Biochemist: A phenylalanine sits among the charged side chains on a helical face of our target, the cell division protein ZapA from unclassified Methylococcaceae.

The target sequence is: MKVDEIYYRIINAVNFFLESVGSITIDGLKEVNPSVERIAKDMRTLSNILKDLAGSSYEDQNLAINALQCCFIMEELAIAVSEEREGDFDKLFRKLELHTKVP

The starting 94-residue minibinder is: SKDLDIVIKKLATGKEKDLEEAFEILDKILKEYIKEGKDPAKVIKEAFKRLEKVVKDYDVAIDAITVIGRLAVRYVGDADPFNGHIAAILKKVS

This is the structural model for those sequences.
Amino acid sequence: MKVDEIYYRIINAVNFFLESVGSITIDGLKEVNPSVERIAKDMRTLSNILKDLAGSSYEDQNLAINALQCCFIMEELAIAVSEEREGDFDKLFRKLELHTKVP
Amino acid sequence: SKDLDIVIKKLATGKEKDLEEAFEILDKILKEYIKEGKDPAKVIKEAFKRLEKVVKDYDVAIDAITVIGRLAVRYVGDADPFNGHIAAILKKVS
Repeated sequence: MKVDEIYYRIINAVNFFLESVGSITIDGLKEVNPSVERIAKDMRTLSNILKDLAGSSYEDQNLAINALQCCFIMEELAIAVSEEREGDFDKLFRKLELHTKVP
Repeated sequence: SKDLDIVIKKLATGKEKDLEEAFEILDKILKEYIKEGKDPAKVIKEAFKRLEKVVKDYDVAIDAITVIGRLAVRYVGDADPFNGHIAAILKKVS
């Protein structure tokens, strides 16, 4: 499996999440199916595979770092949901959208 | 600063319990910085710099970067400013 294929599976998970969220509140995030926690876990699994495949390639390492950034955001959202902790989700959503544009 | 050294030492072990404790301590440091009106991004930057100096194992580095990166999202709202530091760590341990 190629680095690009794994990377775009991670980005597709982000796009699915962004399309599934009806409201950027804790209540809205709780209604996402699959759950934010499950999406974050699946993305992290793919990110670990991507990091192993990236090797020393500058371009592949940039994809791996971008995928990690998406994982950080999705994992923080999952924790915020579990803790019922509101935050500046608008900023986090904008960052996720920007990451879907990165090659 | 002593507390940040404790965080980095725990992150460098790679042990799950140490990672959990490092997260809690770093979370507390960041909350106190914000309460004092200080910039939490400075703590995040320093944490990555100190991690680079001590970490040797790729898998340990990934877990440590994750702890610091998640707290960057939580308290700075953005981990992108630290991409250069993350890349430097990954290059060192690869």

How do they meet?

Structural biologist: Every structure and binding outcome here is computed, not measured. Binder helix 4 lies across that residue, target Phe72, while the following loop reaches target Lys95 and helix 5 meets target Ile65. Each round is compared with the reference, the best design so far.

Biochemist: Would you keep or drop a variant with D59K and L90F?

Structural biologist: Keep it; predicted binding improves, making it the reference. In helix 5, binder Phe90 retains leucine's contact with target Ile65 and also reaches Leu68. In helix 4, binder Lys59 brings a positive charge near target Asp52. Either substitution could be responsible.

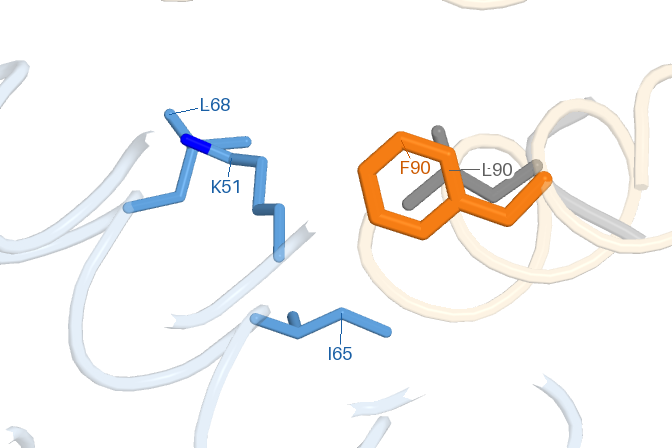
L90F near target Lys51, Ile65 and Leu68, with the old side chain gray, the new orange and target residues blue. Each close-up shows one of several predicted models, with close polar atoms joined by dashes; a bond that most other predictions lack is treated as absent in the text.

Biochemist: What does R74K do to binding?

Structural biologist: It greatly weakens predicted binding. Binder Arg74, in helix 4, rests against target Glu76 and forms a salt bridge with it. The shorter lysine only grazes that glutamate, and binder Arg70 shifts off target Phe72.

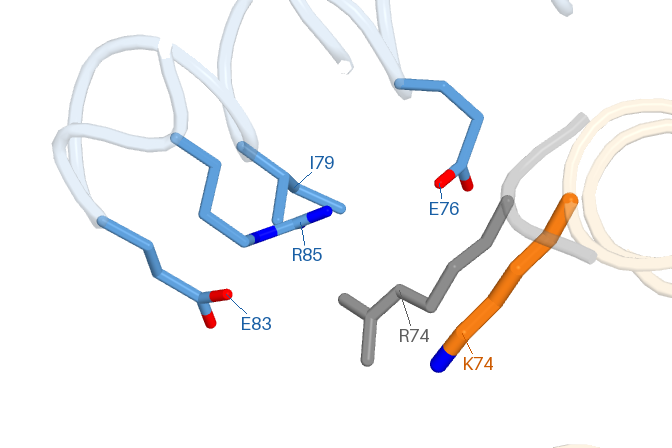
R74K near target Glu76, Ile79 and Arg85.

Biochemist: Could you help me understand how Y58K with R74K affects recognition?

Structural biologist: Predicted recognition suffers badly. In helix 4, binder Lys58 keeps tyrosine's hydrogen bond to the target Lys51 backbone but loses its packing. Binder Lys74 does lie against target Glu76 this time, yet still lacks the salt bridge, which may explain both losses.

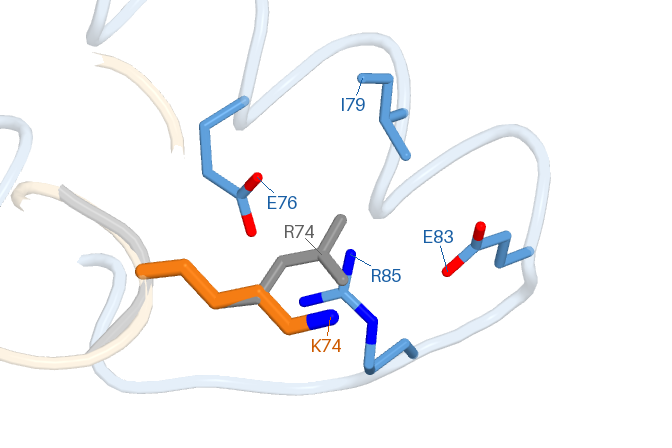
R74K beside target Glu76, Glu83 and Arg85.

Biochemist: Would you keep I65M, G77Q, A79L and K91T?

Structural biologist: Drop them; modelled binding falls sharply. In the binder's loop, Leu79 loses alanine's contact with target Phe72 and its backbone hydrogen bond to target Gln69. The other three new side chains only brush the target, though none can be ruled out.

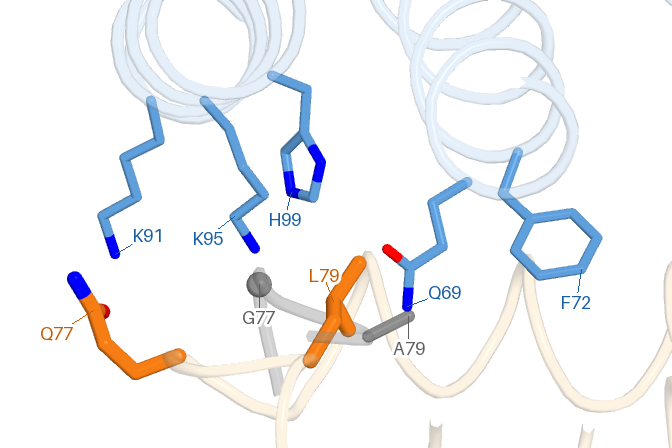
A79L and G77Q near target Gln69, Phe72 and Lys95.

Biochemist: What do I65F, R74S, I86E and K91F do?

Structural biologist: They greatly weaken predicted binding, leaving no reliable pose. Serine cannot reproduce binder Arg74's salt bridge, and I86E puts a charge where helix 5 meets hydrophobic target Ile65. Both are plausible causes.

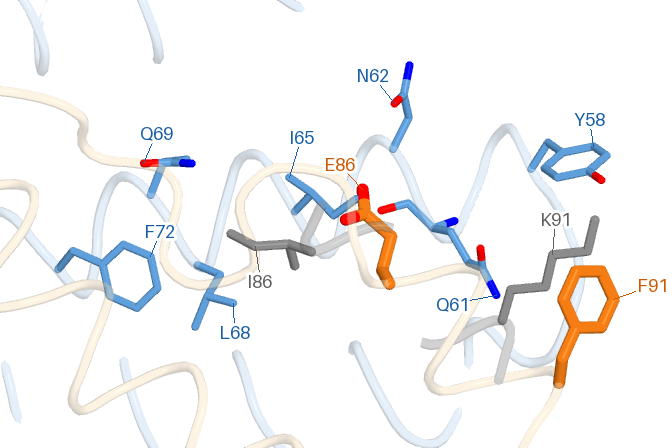
I86E and K91F overlaid on the reference pose, near target Gln61, Ile65 and Gln69.

Biochemist: How is recognition affected by Y58R, K59Y, T66D and G69F?

Structural biologist: It is predicted to suffer severely, with no clear placement of the binder. In the reference, binder Thr66 hydrogen-bonds to target Arg44, and binder Gly69 skims target Phe72. A ring replacing that glycine may crowd the interface, but all four helix 4 substitutions are suspects.

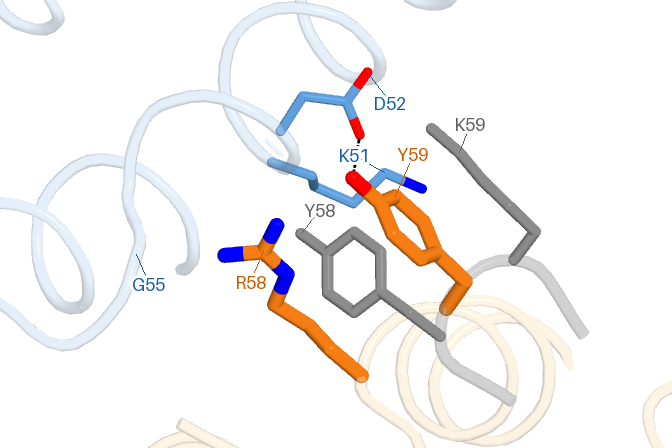
Y58R and K59Y near target Lys51, Asp52 and Gly55.

Biochemist: Would you keep Y58K alone?

Structural biologist: Either way; predicted binding hardly shifts, so the reference stays. The hydrogen bond to the target Lys51 backbone survives, and the ring's packing seems dispensable. That points to R74K as the trouble in the earlier pair.

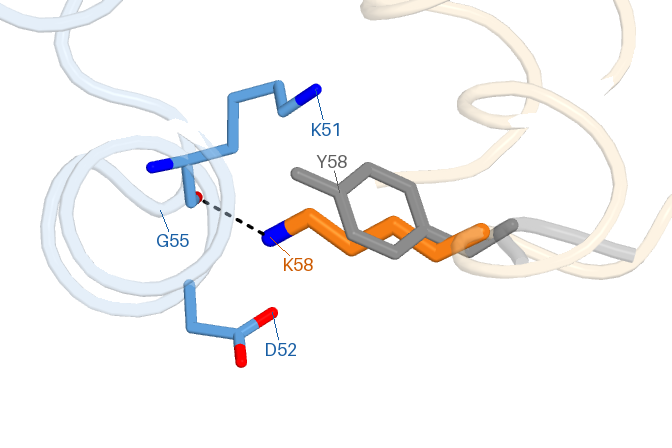
Y58K near target Lys51, Asp52 and Gly55.

Biochemist: What happens to binding with I65E, G69R, D80N and I86M?

Structural biologist: It is expected to weaken greatly, and the pose is uncertain. Two charges arrive beside target Phe72, probably an unfriendly setting for them. The binder also gives up the charge on Asp80 that pairs with target Lys95.

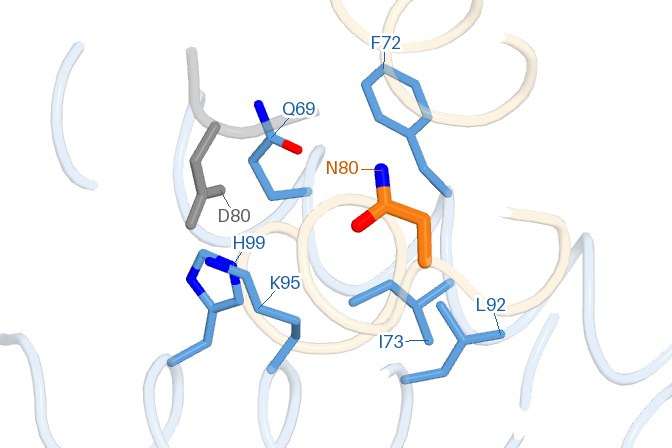
D80N overlaid on the reference pose, near target Gln69, Lys95 and His99.

Biochemist: I wonder how N83D affects recognition.

Structural biologist: Predicted recognition looks essentially the same, and the reference stands. In helix 5, the similarly shaped aspartate preserves asparagine's packing against target Ile65 and its hydrogen bond to target Gln69.

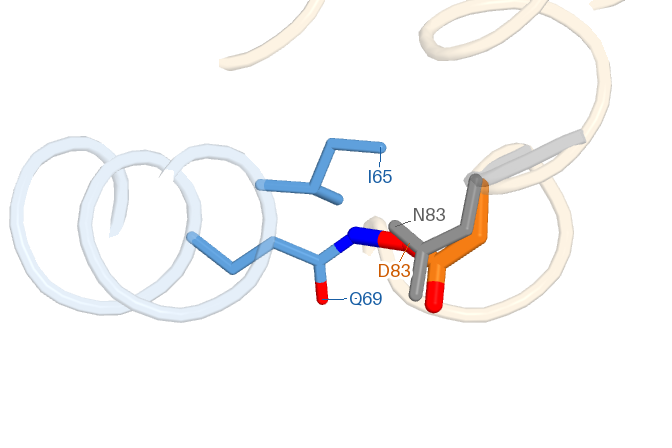
N83D near target Ile65 and Gln69.

Biochemist: Keep or drop G69M with G77Q?

Structural biologist: Drop it; computed binding is far worse, with no dependable pose. Binder Gly69 lies by target Phe72, and binder Gly77 by target Lys91, Leu92 and Lys95. Larger residues may not fit, or the loop may need glycine's flexibility.

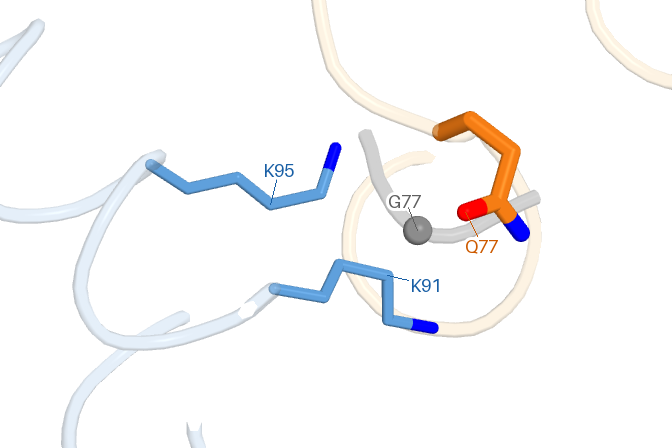
G77Q near target Lys91 and Lys95.

Biochemist: What does I65R do?

Structural biologist: By itself it greatly weakens predicted binding, and no convincing complex emerges. Binder Ile65, in helix 4, only lightly touches target Leu68 and Phe72, so lost contact explains little. More likely, a long charged side chain is poorly tolerated in that hydrophobic spot.

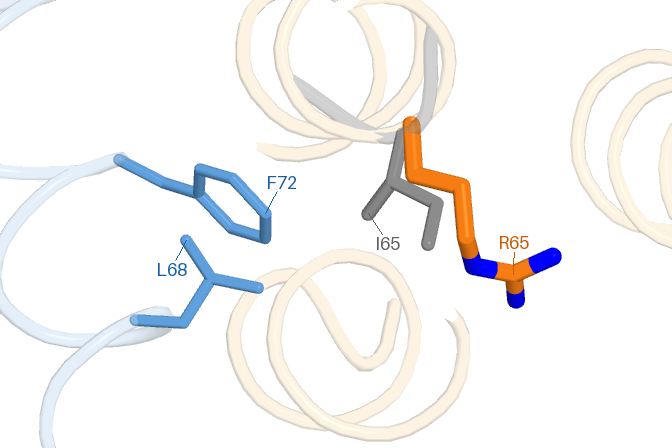
I65R overlaid on the reference pose, near target Leu68 and Phe72.

Biochemist: How does recognition respond to Y58N, R74T, V76S and G77I?

Structural biologist: It suffers heavily in the prediction, which leaves the pose unresolved. Losing binder Arg74's salt bridge and putting a branched residue at the loop's Gly77 could each contribute.

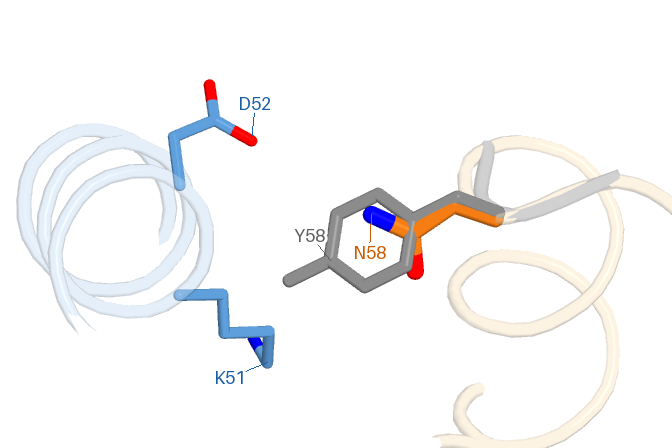
Y58N overlaid on the reference pose, near target Lys51 and Asp52.

Biochemist: Would you keep Y58F, R70N, I86L and F90Y?

Structural biologist: Drop them; predicted binding is much poorer. Binder Phe58 loses the hydrogen bond to target Lys51, and binder Asn70 bonds to target Glu75 but leaves Phe72. Binder Leu86 loosens against target Ile65, while binder Tyr90 trades target Leu68 for Gln61. Several small losses may be adding up.

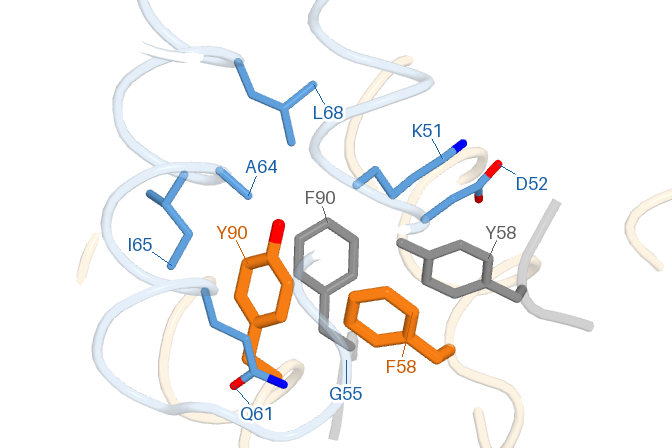
F90Y and Y58F near target Lys51, Gln61, Ile65 and Leu68.

Biochemist: What do I62M, R74P, D80P and S94A do to binding?

Structural biologist: They weaken modelled binding drastically, with no trustworthy pose. The prolines remove side chains that pair with target Glu76 and Lys95, and one may distort helix 4. The isoleucine resting on target Lys51 changes too, so the cause is unresolved.

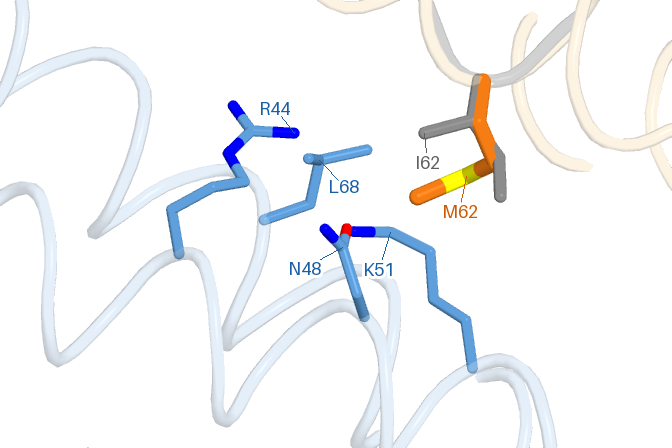
I62M overlaid on the reference pose, near target Asn48, Lys51 and Leu68.

Biochemist: Can you explain the effect of D78A and D80T on recognition?

Structural biologist: Predicted recognition suffers greatly, and the binder's position becomes unclear. Both loop aspartates form salt bridges with target Lys95 in the reference. Neutral replacements probably leave that lysine without an acidic partner on the binder.

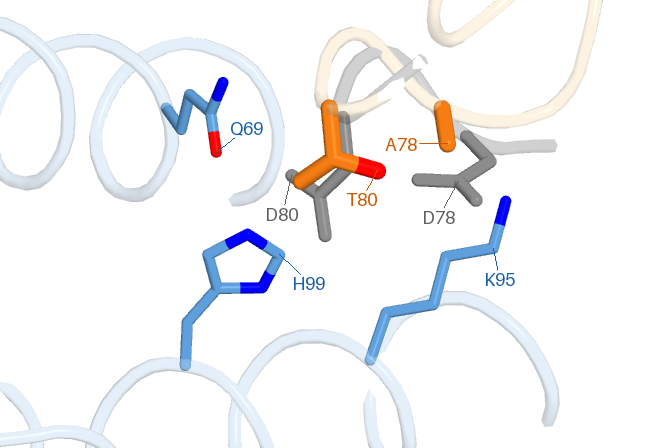
D80T and D78A near target Gln69, Lys95 and His99.

Biochemist: Keep or drop R50Q, T66D, N83D and H85Q?

Structural biologist: Keep them; predicted binding improves, and this becomes the reference. Binder Asp66 turns threonine's hydrogen bond with target Arg44 into a salt bridge and also meets target Leu68. Binder Asp83 leaves target Ile65 and Gln69 to pair with Lys95. Neither glutamine makes steady contact.

The new charge pairs are a plausible explanation, but context matters: N83D alone is neutral, and T66D also appears in an earlier losing set.

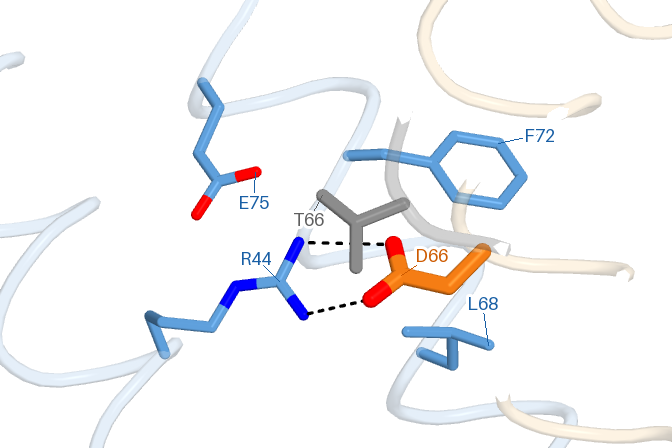
T66D near target Arg44, Leu68 and Phe72.

Biochemist: What do K59D, D66T, D83N and F90L do?

Structural biologist: They greatly weaken predicted binding. Restoring these starting residues removes salt bridges to target Asp52, Arg44 and Lys95, and sets binder Asp59 beside the like-charged target Asp52. Binder Leu90 still meets target Ile65, so charge seems the likelier cause.

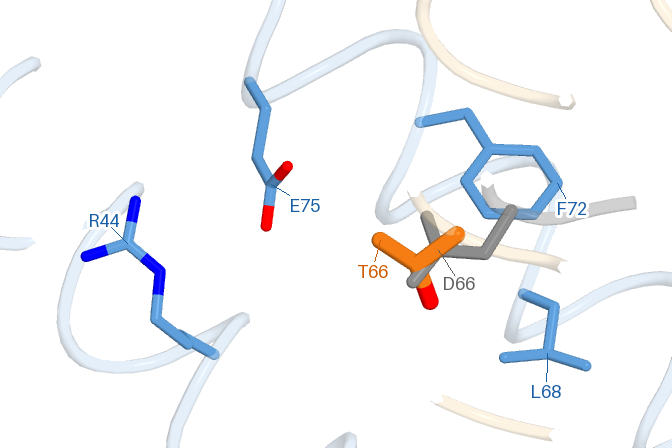
D66T near target Arg44, Leu68 and Phe72.

Biochemist: I wonder what K59L, R70N, R74N and F90V mean for recognition.

Structural biologist: Modelled recognition falls steeply, without a credible pose. The binder loses three basic side chains that meet target Asp52, Phe72 and Glu76, and valine offers target Ile65 less surface than phenylalanine. Their effects cannot be separated.

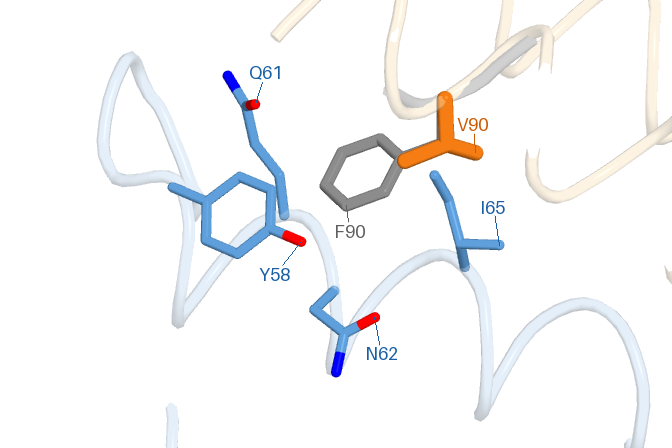
F90V overlaid on the reference pose, near target Tyr58, Gln61 and Ile65.

Biochemist: Would you keep D63K or drop it?

Structural biologist: Keep it; predicted binding improves, giving a new reference. In helix 4, binder Asp63 has a salt bridge to target Lys51, whereas lysine merely grazes target Asp52. Elsewhere, binder Val73 gains target Glu75 and binder Asp78 gains a backbone hydrogen bond with target Glu76. Binder Lys59 swaps its salt bridge with target Asp52 for a bond to that residue's backbone, while binder Arg70 and Arg74 lose their packing on target Phe72 and Glu76. These mixed changes do not clearly explain the gain.

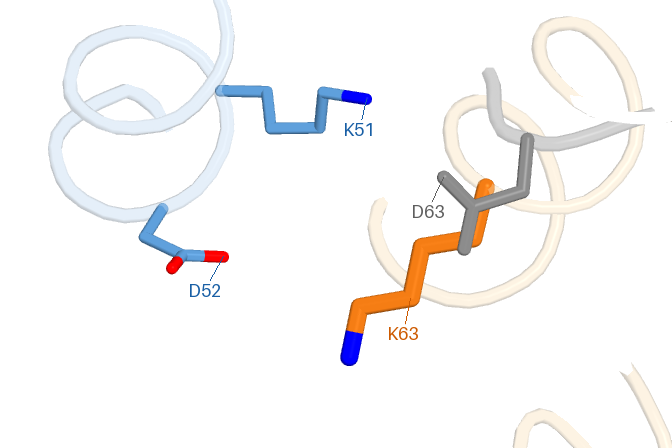
D63K near target Lys51 and Asp52.

Biochemist: Which design is best overall?

Structural biologist: That one, which is predicted to bind far better than the start. It carries R50Q, D59K, D63K, T66D, N83D, H85Q and L90F.

Its sequence is: SKDLDIVIKKLATGKEKDLEEAFEILDKILKEYIKEGKDPAKVIKEAFKQLEKVVKDYKVAIKAIDVIGRLAVRYVGDADPFDGQIAAIFKKVS

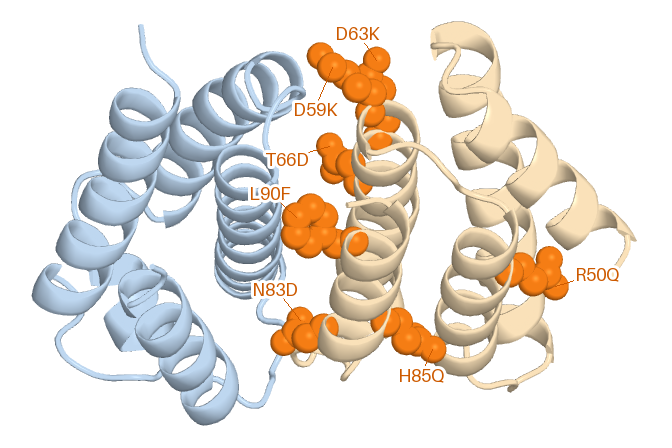
The final complex, with the target pale blue, the binder pale orange and side chains that differ from the start as orange spheres.

Biochemist: So what does this target want from a binder?

Structural biologist: The predictions favor a hydrophobic centre. Binder Val73, Phe82 and Ile86 cover target Phe72, while binder Ile62 and the aromatic Phe90 meet target Ile65. Around that, they favor acids facing the target's bases: binder Asp66 for target Arg44 and Lys51, and binder Asp83 for target Lys95. Near target Asp52, the best design has lysines at binder positions 59 and 63, though only the latter is tested alone.

They disfavor arginine at binder position 65 and removing both loop aspartates. Every variant enlarging binder Gly69 or Gly77 also loses, always alongside other substitutions. Binder Arg74 is best retained, even though its contact fades in the final model, because even the conservative change to lysine costs much predicted binding.